# Minibinder design against HrpB1

HrpB1 is a type III secretion protein from *Paraburkholderia phenazinium*.

Target sequence, possibly a single domain: MPANNVAAYLSCRDDVIGLLLKIFTLGLKDAPREDLEDMLLALRVLRRDALPVDLGEVRLHIRHADWIGAVRLLKRLEWAERTNAASIALLAGCLFKLNDSEWRRYAAKVLRDGGNPAALALVGKFMQIGETSRPVHEVAGGDELRTRIADVLHRGGPSAF

The site was mostly helical, with nonpolar residues such as W67, L90, A118 and L122 alongside the basic K22, R59, K97 and K125.

Starting binder, 63 residues: MTPMEIARRRKAARRAAGSDDPFLDALADADDHWLLFSGPGESFESVFENPELSRRFAELVLE

Predicted starting complex, target first:
């Protein structure tokens, strides 16, 4: 048992971090900014260079419409090669909110990286593809959504309506 | 009430409260999906990395 104390500690710490991230996420709706910032500091003490904590910080920037702050952090993650489907979709969305055409590069990267369904849904949502007048079944399913996103990117379609 | 019905009800409540930004609405859906479907110790990234969670999230967001 003493030889496994480190393994048990690390498993318990990860569960605590996960719970704190869930509480942080609940707090994004209503909690004061300073409380959320204090939670991020605590999370950093527990797991210094954790991508989920970085994404929580991005979400705090987004909550306060600090798109530039969100993009800076997301690009720092990209430069450090610490990205995933979530971070790329968030980067595309934040650049879209800035009316920065570079969002197209990251939307295309979501497609190139295998078209993660959750990432595609985020991209399609801010592009408003799922809110067209077309029947839902023409947009439903990952293959149809992927095709529609690719068509918009190919045509150079308007990114700002 | 199923977890999906709870998620849809929360989406409707946000819309009734004046939410009108598609990107922010999708992120709130992702938060609810993660909170309702993920297990302890899982991070927000599980919405993207777990195929079943990703599919269910996509359905919620695009409805």
């Amino acid at each position: 048992m003493p030889a496994n104390n480190v393994a048990a500690y690390l498993s318990c710490r990860d569960d605590v971090i996960g719970l704190l991230l869930k509480i942080f996420t609940l707090g994004l709706k209503d909690a004061p900014r300073e409380d959320l910032e204090d939670m991020l500091l605590a999370l950093r003490v527990l797991r210094r260079d954790a991508l989920p904590v970085d994404l929580g910080e991005v979400r705090l920037h987004i909550r306060h419409a600090d798109w530039i702050g969100a993009v800076r952090l997301l690009k720092r993650l990209e430069w450090a090669e610490r990205t995933n489907a979530a971070s790329i979709a968030l980067l595309a969305g934040c650049l879209f909110k800035l009316n920065d055409s570079e969002w197209r590069r990251y939307a295309a990267k979501v497609l190139r990286d295998g078209g993660n369904p959750a990432a595609l849904a985020l991209v399609g949502k801010f592009m408003q593809i799922g809110e067209t007048s077309r029947p839902v079944h023409e947009v439903a399913g990952g293959d149809e959504l992927r095709t529609r996103i690719a068509d918009v990117l190919h045509r150079g379609g308007p990114s700002a309506f | 009430m199923t977890p999906m019905e709870i998620a849809r009800r929360r989406k409707a409540a946000r819309r009734a409260a004046g939410s009108d930004d598609p990107f922010l609405d999708a992120l709130a859906d992702a938060d609810d999906h993660w909170l309702l479907f993920s297990g302890p110790g899982e991070s927000f990234e599980s919405v993207f990395e777990n195929p079943e969670l990703s599919r269910r999230f996509a359905e919620l967001v695009l409805e």

All structures and changes in binding described here were predicted, not measured. Each mutant was made from, and compared with, the incumbent, the best design up to that point. Mutations always refer to the binder.

## 1. F23N

F23N came out far behind the starting design in the prediction. From helix 2, the phenylalanine had packed against target W67, G93, C94, K97 and F126. The mutant could not be placed reliably, probably because a small, polar amide cannot fill that largely hydrophobic pocket.

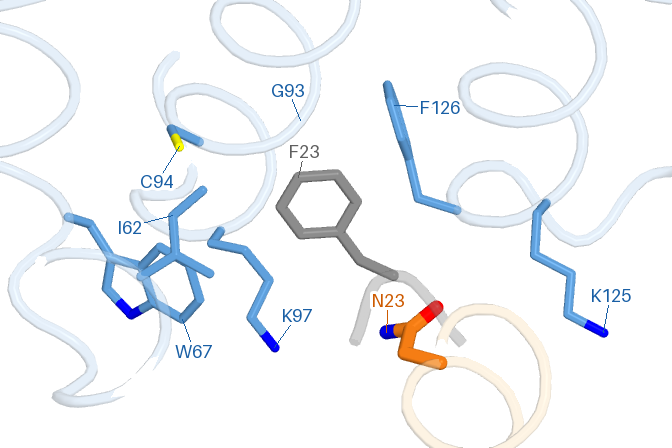
F23N overlaid on the earlier pose near target W67, C94 and F126, with the old side chain gray, the new one orange and target residues blue. In every panel, a dashed line is a polar contact in that particular model; the text counts only contacts that most of the models share.

## 2. L27R and L62Q

Together, L27R and L62Q fell far behind in the prediction. L27 in helix 2 had rested on target R59, I62 and L90, and L62 in helix 4 on target A121. No dependable pose emerged. Arginine beside target R59 may have been repelled, although both mutations removed nonpolar packing.

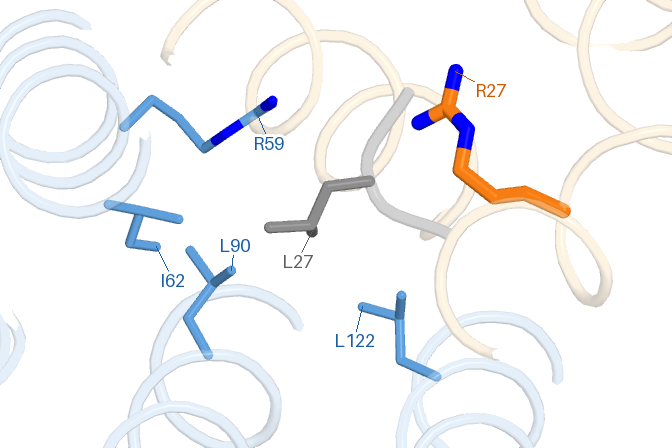
L27R overlaid on the earlier pose, with target R59, I62, L90 and L122.

## 3. H33E and S43P

H33E with S43P came out ahead in the prediction and became the incumbent. Position 33 in helix 2 had no stable target contact before or after. Loop position 43 still packed on target P52, while binder S54 lost contact with target P117. Proline may have stiffened the loop, but the contacts did not explain the gain or separate the mutations.

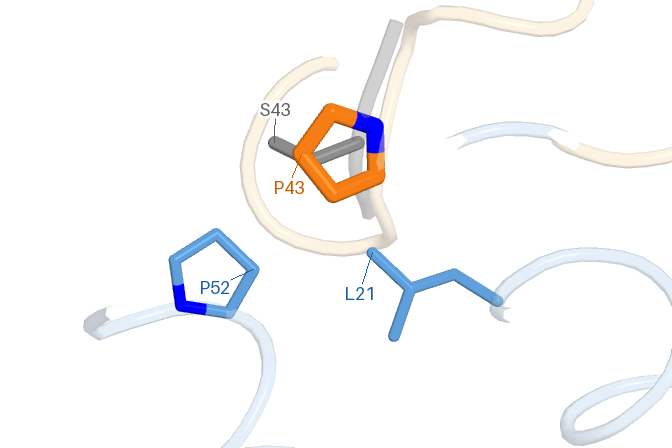
S43P with target L21 and P52.

## 4. L27D and E45Y

The prediction put L27D with E45Y far behind, with its placement uncertain. L27 had packed against target R59, I62, L90 and L122, and E45 in helix 3 against target P52. Burying aspartate among mostly hydrophobic neighbours was a plausible cost, though the tyrosine could have contributed.

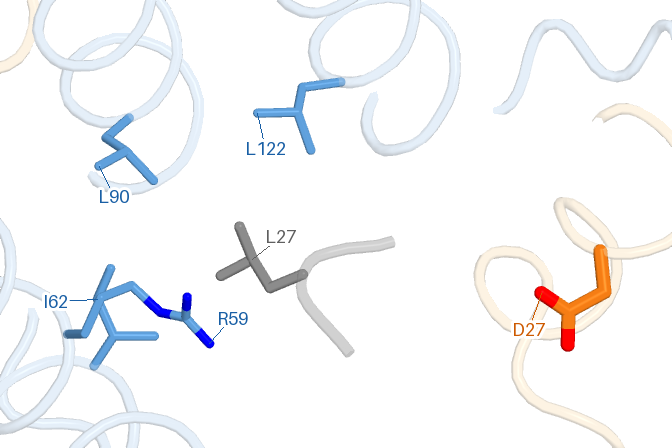
L27D overlaid on the earlier pose, with target R59, I62, L90 and L122.

## 5. G41N and E59W

G41N plus E59W ended far behind in the prediction. Loop residue G41 had only grazed target D14 and G18, and E59 in helix 4 made no lasting contact. Such sparse contacts did not explain why the pose became unreliable, though the loop may have needed glycine's flexibility.

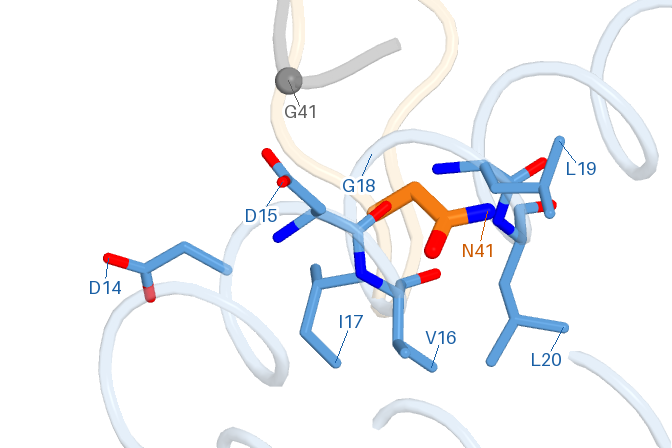
G41N overlaid on the earlier pose, near target D14 and G18.

## 6. A26R and L62A

With A26R and L62A, predicted binding came out far behind. A26 in helix 2 had lain against target K125, and L62 against target A121. The mutant had no trustworthy pose. Arginine may have crowded and repelled the lysine, or alanine may have left too little packing.

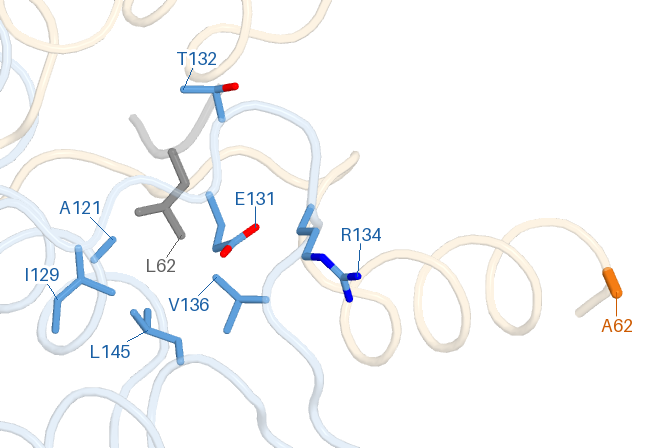
L62A overlaid on the earlier pose, near target A121, V136 and L145.

## 7. E45R and R55W

E45R and R55W together landed far behind in the prediction, without a settled pose. Binder E45 had touched target P52, whereas binder R55 in helix 4 had no regular partner. The pair reversed one charge and removed another, but the contacts identified no clear cause.

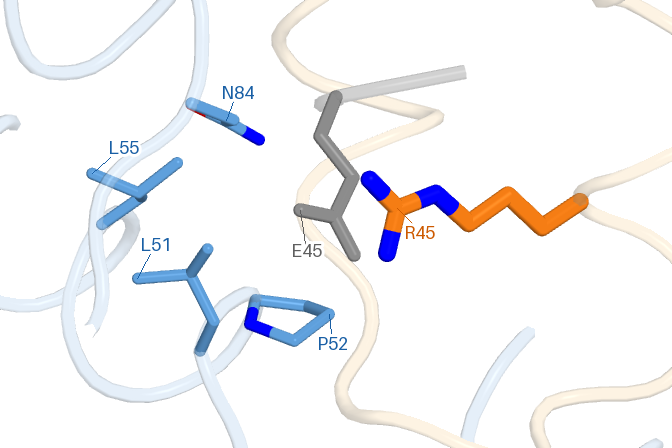
E45R overlaid on the earlier pose, with target L51, P52, L55 and N84.

## 8. V61L

V61L alone came out far behind in the prediction. The valine in helix 4 had packed on target A121 and K125 and formed a backbone hydrogen bond to that lysine. With leucine the placement was uncertain, suggesting that the longer side chain disturbed a close fit.

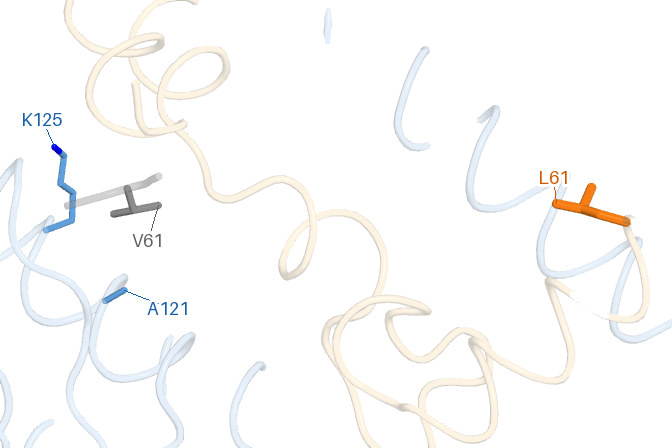
V61L overlaid on the earlier pose, with target A121 and K125.

## 9. W34Y

The prediction left W34Y far behind. The tryptophan in helix 2 had covered target L21, K22 and T25, and the mutant lacked a credible pose. Tyrosine's smaller ring may have given too little packing in this particular background.

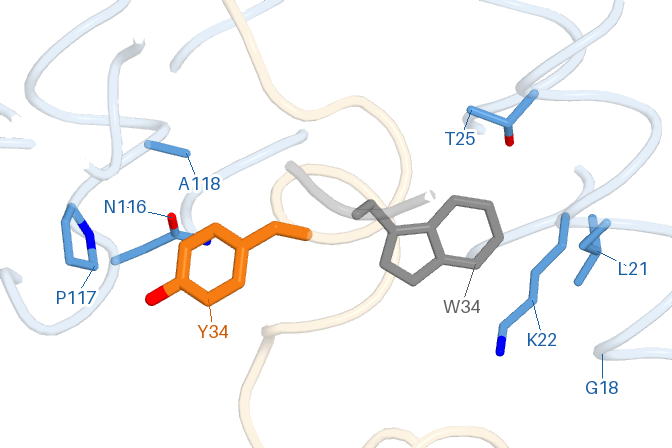
W34Y near target L21, K22 and T25.

## 10. E45S and E63Q

E45S with E63Q finished far behind in the prediction. E45 had packed on target P52, but serine only brushed target P52, L55 and N84; terminal position 63 stayed free of stable contacts. The binder shifted, and its D32 gained a salt bridge to target K29. Binder S38 and G39 lost their backbone hydrogen bonds to target K22, which may have outweighed that gain.

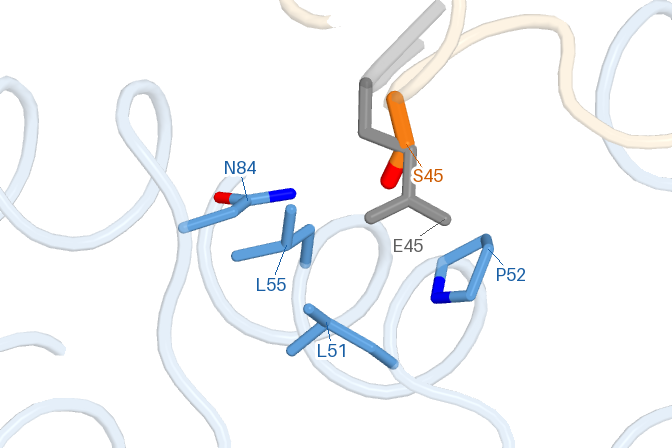
E45S with target L51, P52, L55 and N84.

## 11. P22Y and L62R

Combining P22Y and L62R put the design far behind in the prediction. P22 in helix 2 had packed against target K125 and Q128, and L62 against target A121. No reliable pose remained. Either losing proline's compact ring or putting a charge on a nonpolar contact could have been responsible.

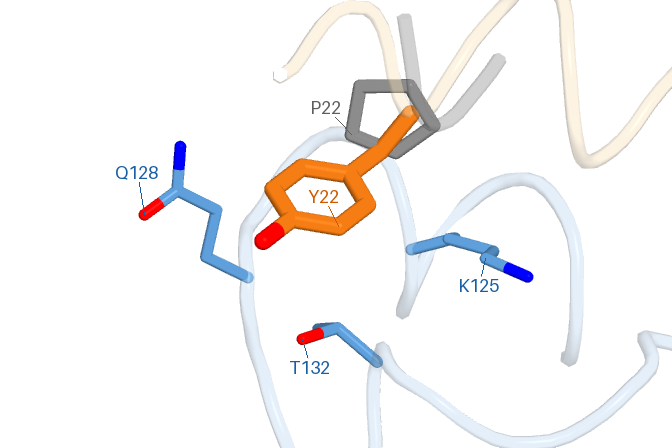
P22Y with target K125, Q128 and T132.

## 12. F23P and E45S

F23P plus E45S came out far behind in the prediction, with no convincing placement. F23 had nestled among target I62, W67, L90, G93, K97 and F126, while E45 met target P52. Proline, like asparagine earlier, probably left the pocket underfilled, though the serine's effect was not separated.

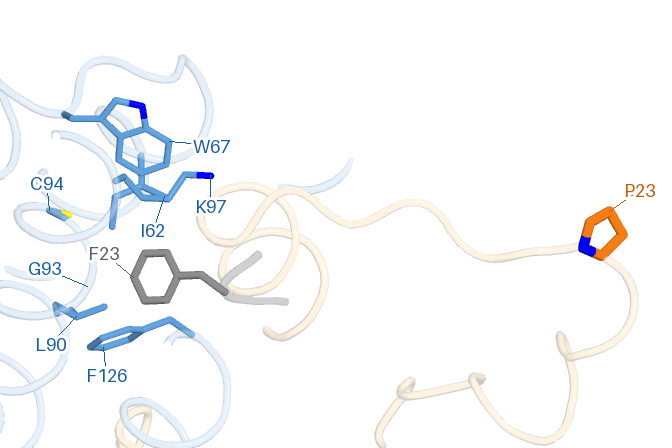
F23P overlaid on the earlier pose, near target W67, L90 and F126.

## 13. G39Y

G39Y moved ahead in the prediction and was carried forward alongside H33E and S43P. This loop position made a backbone hydrogen bond to target K22 both before and after. No new contact explained the gain; replacing glycine may have steadied the loop.

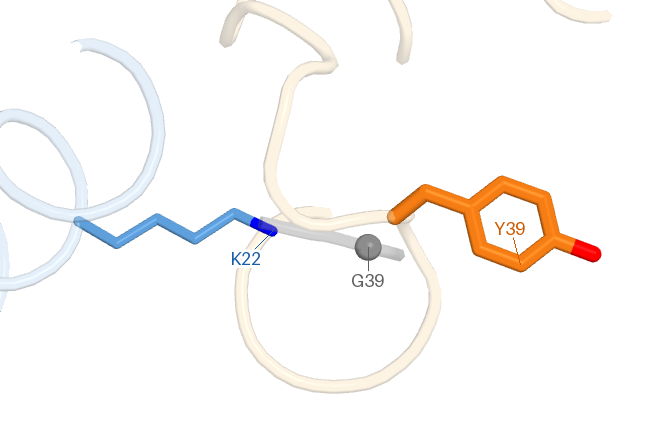
G39Y with target K22.

## 14. W34Y and V61L

On the new incumbent, W34Y with V61L fell far behind in the prediction. W34 had packed on target L21, K22 and T25, and V61 on target A121 and K125. The pose became unreliable, as it had with each mutation separately, so either could have been the cause.

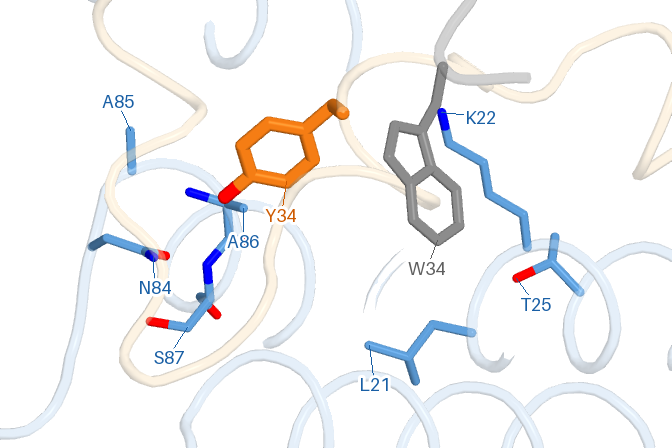
W34Y overlaid on the earlier pose, near target L21, K22 and T25.

## 15. F44W and V61A

F44W and V61A jointly came out far behind in the prediction and could not be placed with confidence. F44 in helix 3 had only skimmed target R59. Alanine may have offered less than valine against target A121 and K125, but the bulkier tryptophan could also have interfered.

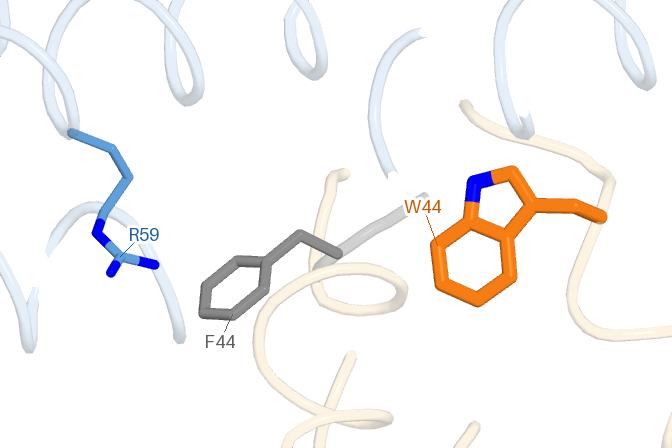
F44W overlaid on the earlier pose, with target R59.

## 16. V61L

Repeated in the G39Y background, V61L was again far behind in the prediction. Valine's fit against target A121 and K125 gave way to an uncertain pose. The repeat supported a preference for its compact, branched shape.

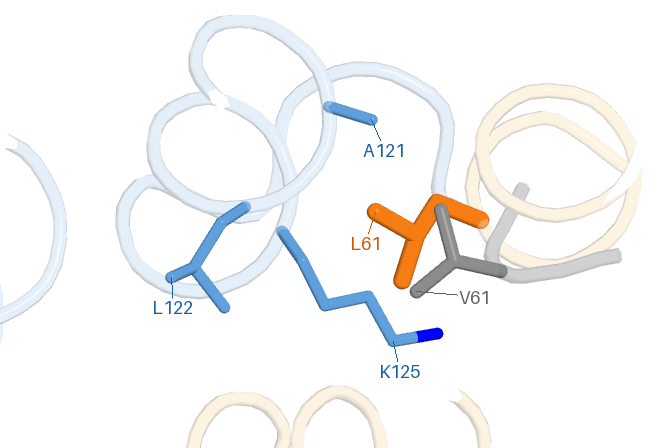
V61L with target A121, L122 and K125.

## 17. R9E and W34Y

R9E with W34Y came out ahead in the prediction and became the incumbent. Position 9 in helix 1 made no stable target contact either way. Y34 kept target K22 and T25 but lost target L21. Binder L35 added packing on target T25, and binder D32 formed a salt bridge with target K29, although binder R10 also approached that like-charged lysine.

R9E may have suited the basic site by making the binder more negative. Neither mutation was tested alone in this background, so the credit stayed with the pair.

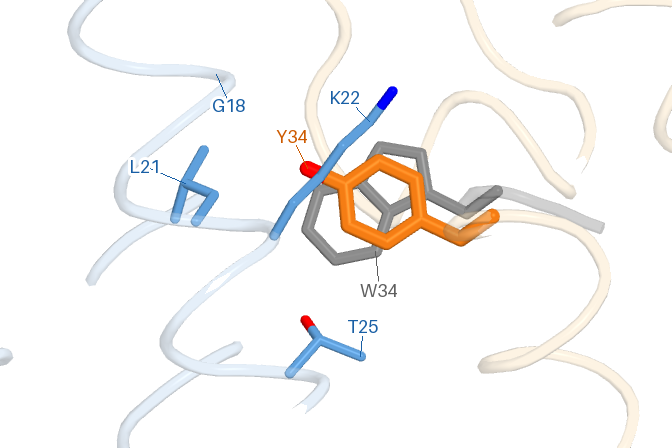
W34Y with target G18, L21, K22 and T25.

## 18. V47F

V47F dropped far behind in the prediction. The valine in helix 3 had lightly touched target A118, while phenylalanine found no stable partner. Binder S54 regained target P117, but binder Y39 lost its backbone hydrogen bond to target K22, E45 its packing on target L55, and F48 its packing on target L122. The larger ring probably displaced its neighbours.

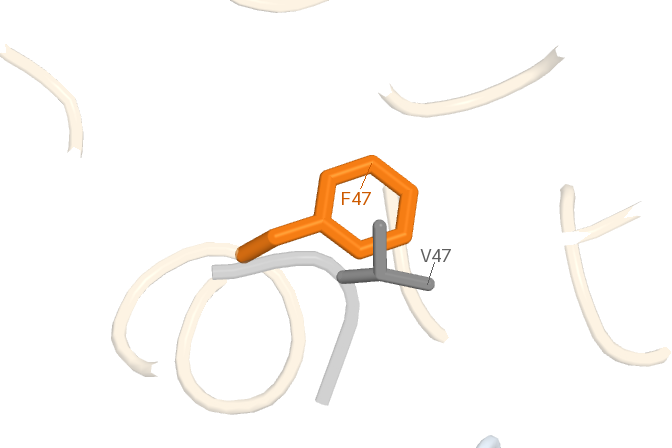
V47F, with no target residue near enough to draw.

## The best design

Mutant 17 was the best overall, carrying R9E, H33E, W34Y, G39Y and S43P. It came out far ahead of the start in the prediction, with a confidently modelled interface.

Final sequence: MTPMEIARERKAARRAAGSDDPFLDALADADDEYLLFSYPGEPFESVFENPELSRRFAELVLE

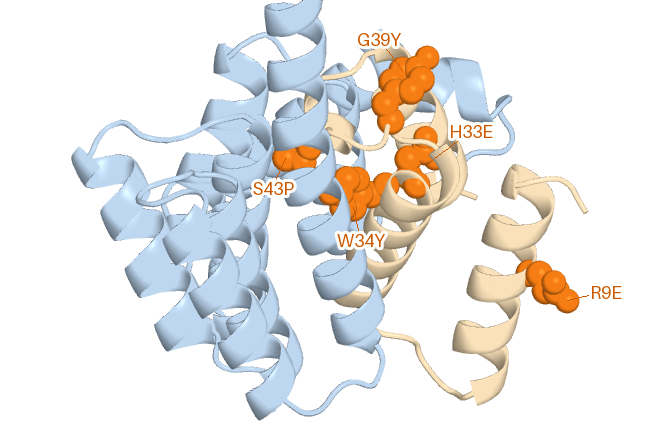
The final complex, with the target pale blue, the binder pale orange and side chains changed from the start as orange spheres.

## What HrpB1 wants from a binder

The predictions favored a large hydrophobic ring at binder position 23, facing target W67 and F126, and valine at 61, against target A121 and K125. The modelled interface also rested on nonpolar L27, L35, F48 and L62 and compact P22 and A26, none of which was mutated alone. Position 34 held an aromatic, with tyrosine favored only alongside R9E and G39Y.

The best model paired binder D21, D25, D31 and D32 with target K97, K125, R59 and K29, respectively. Its loop, carrying Y39 and P43, hydrogen-bonded to target K22 through positions 38 and 39.

The predictions argued against a small polar residue at binder position 23, leucine at 61 and phenylalanine at 47. Less directly, from paired mutations, they disfavored charge at 27 and replacing A26, E45 or L62.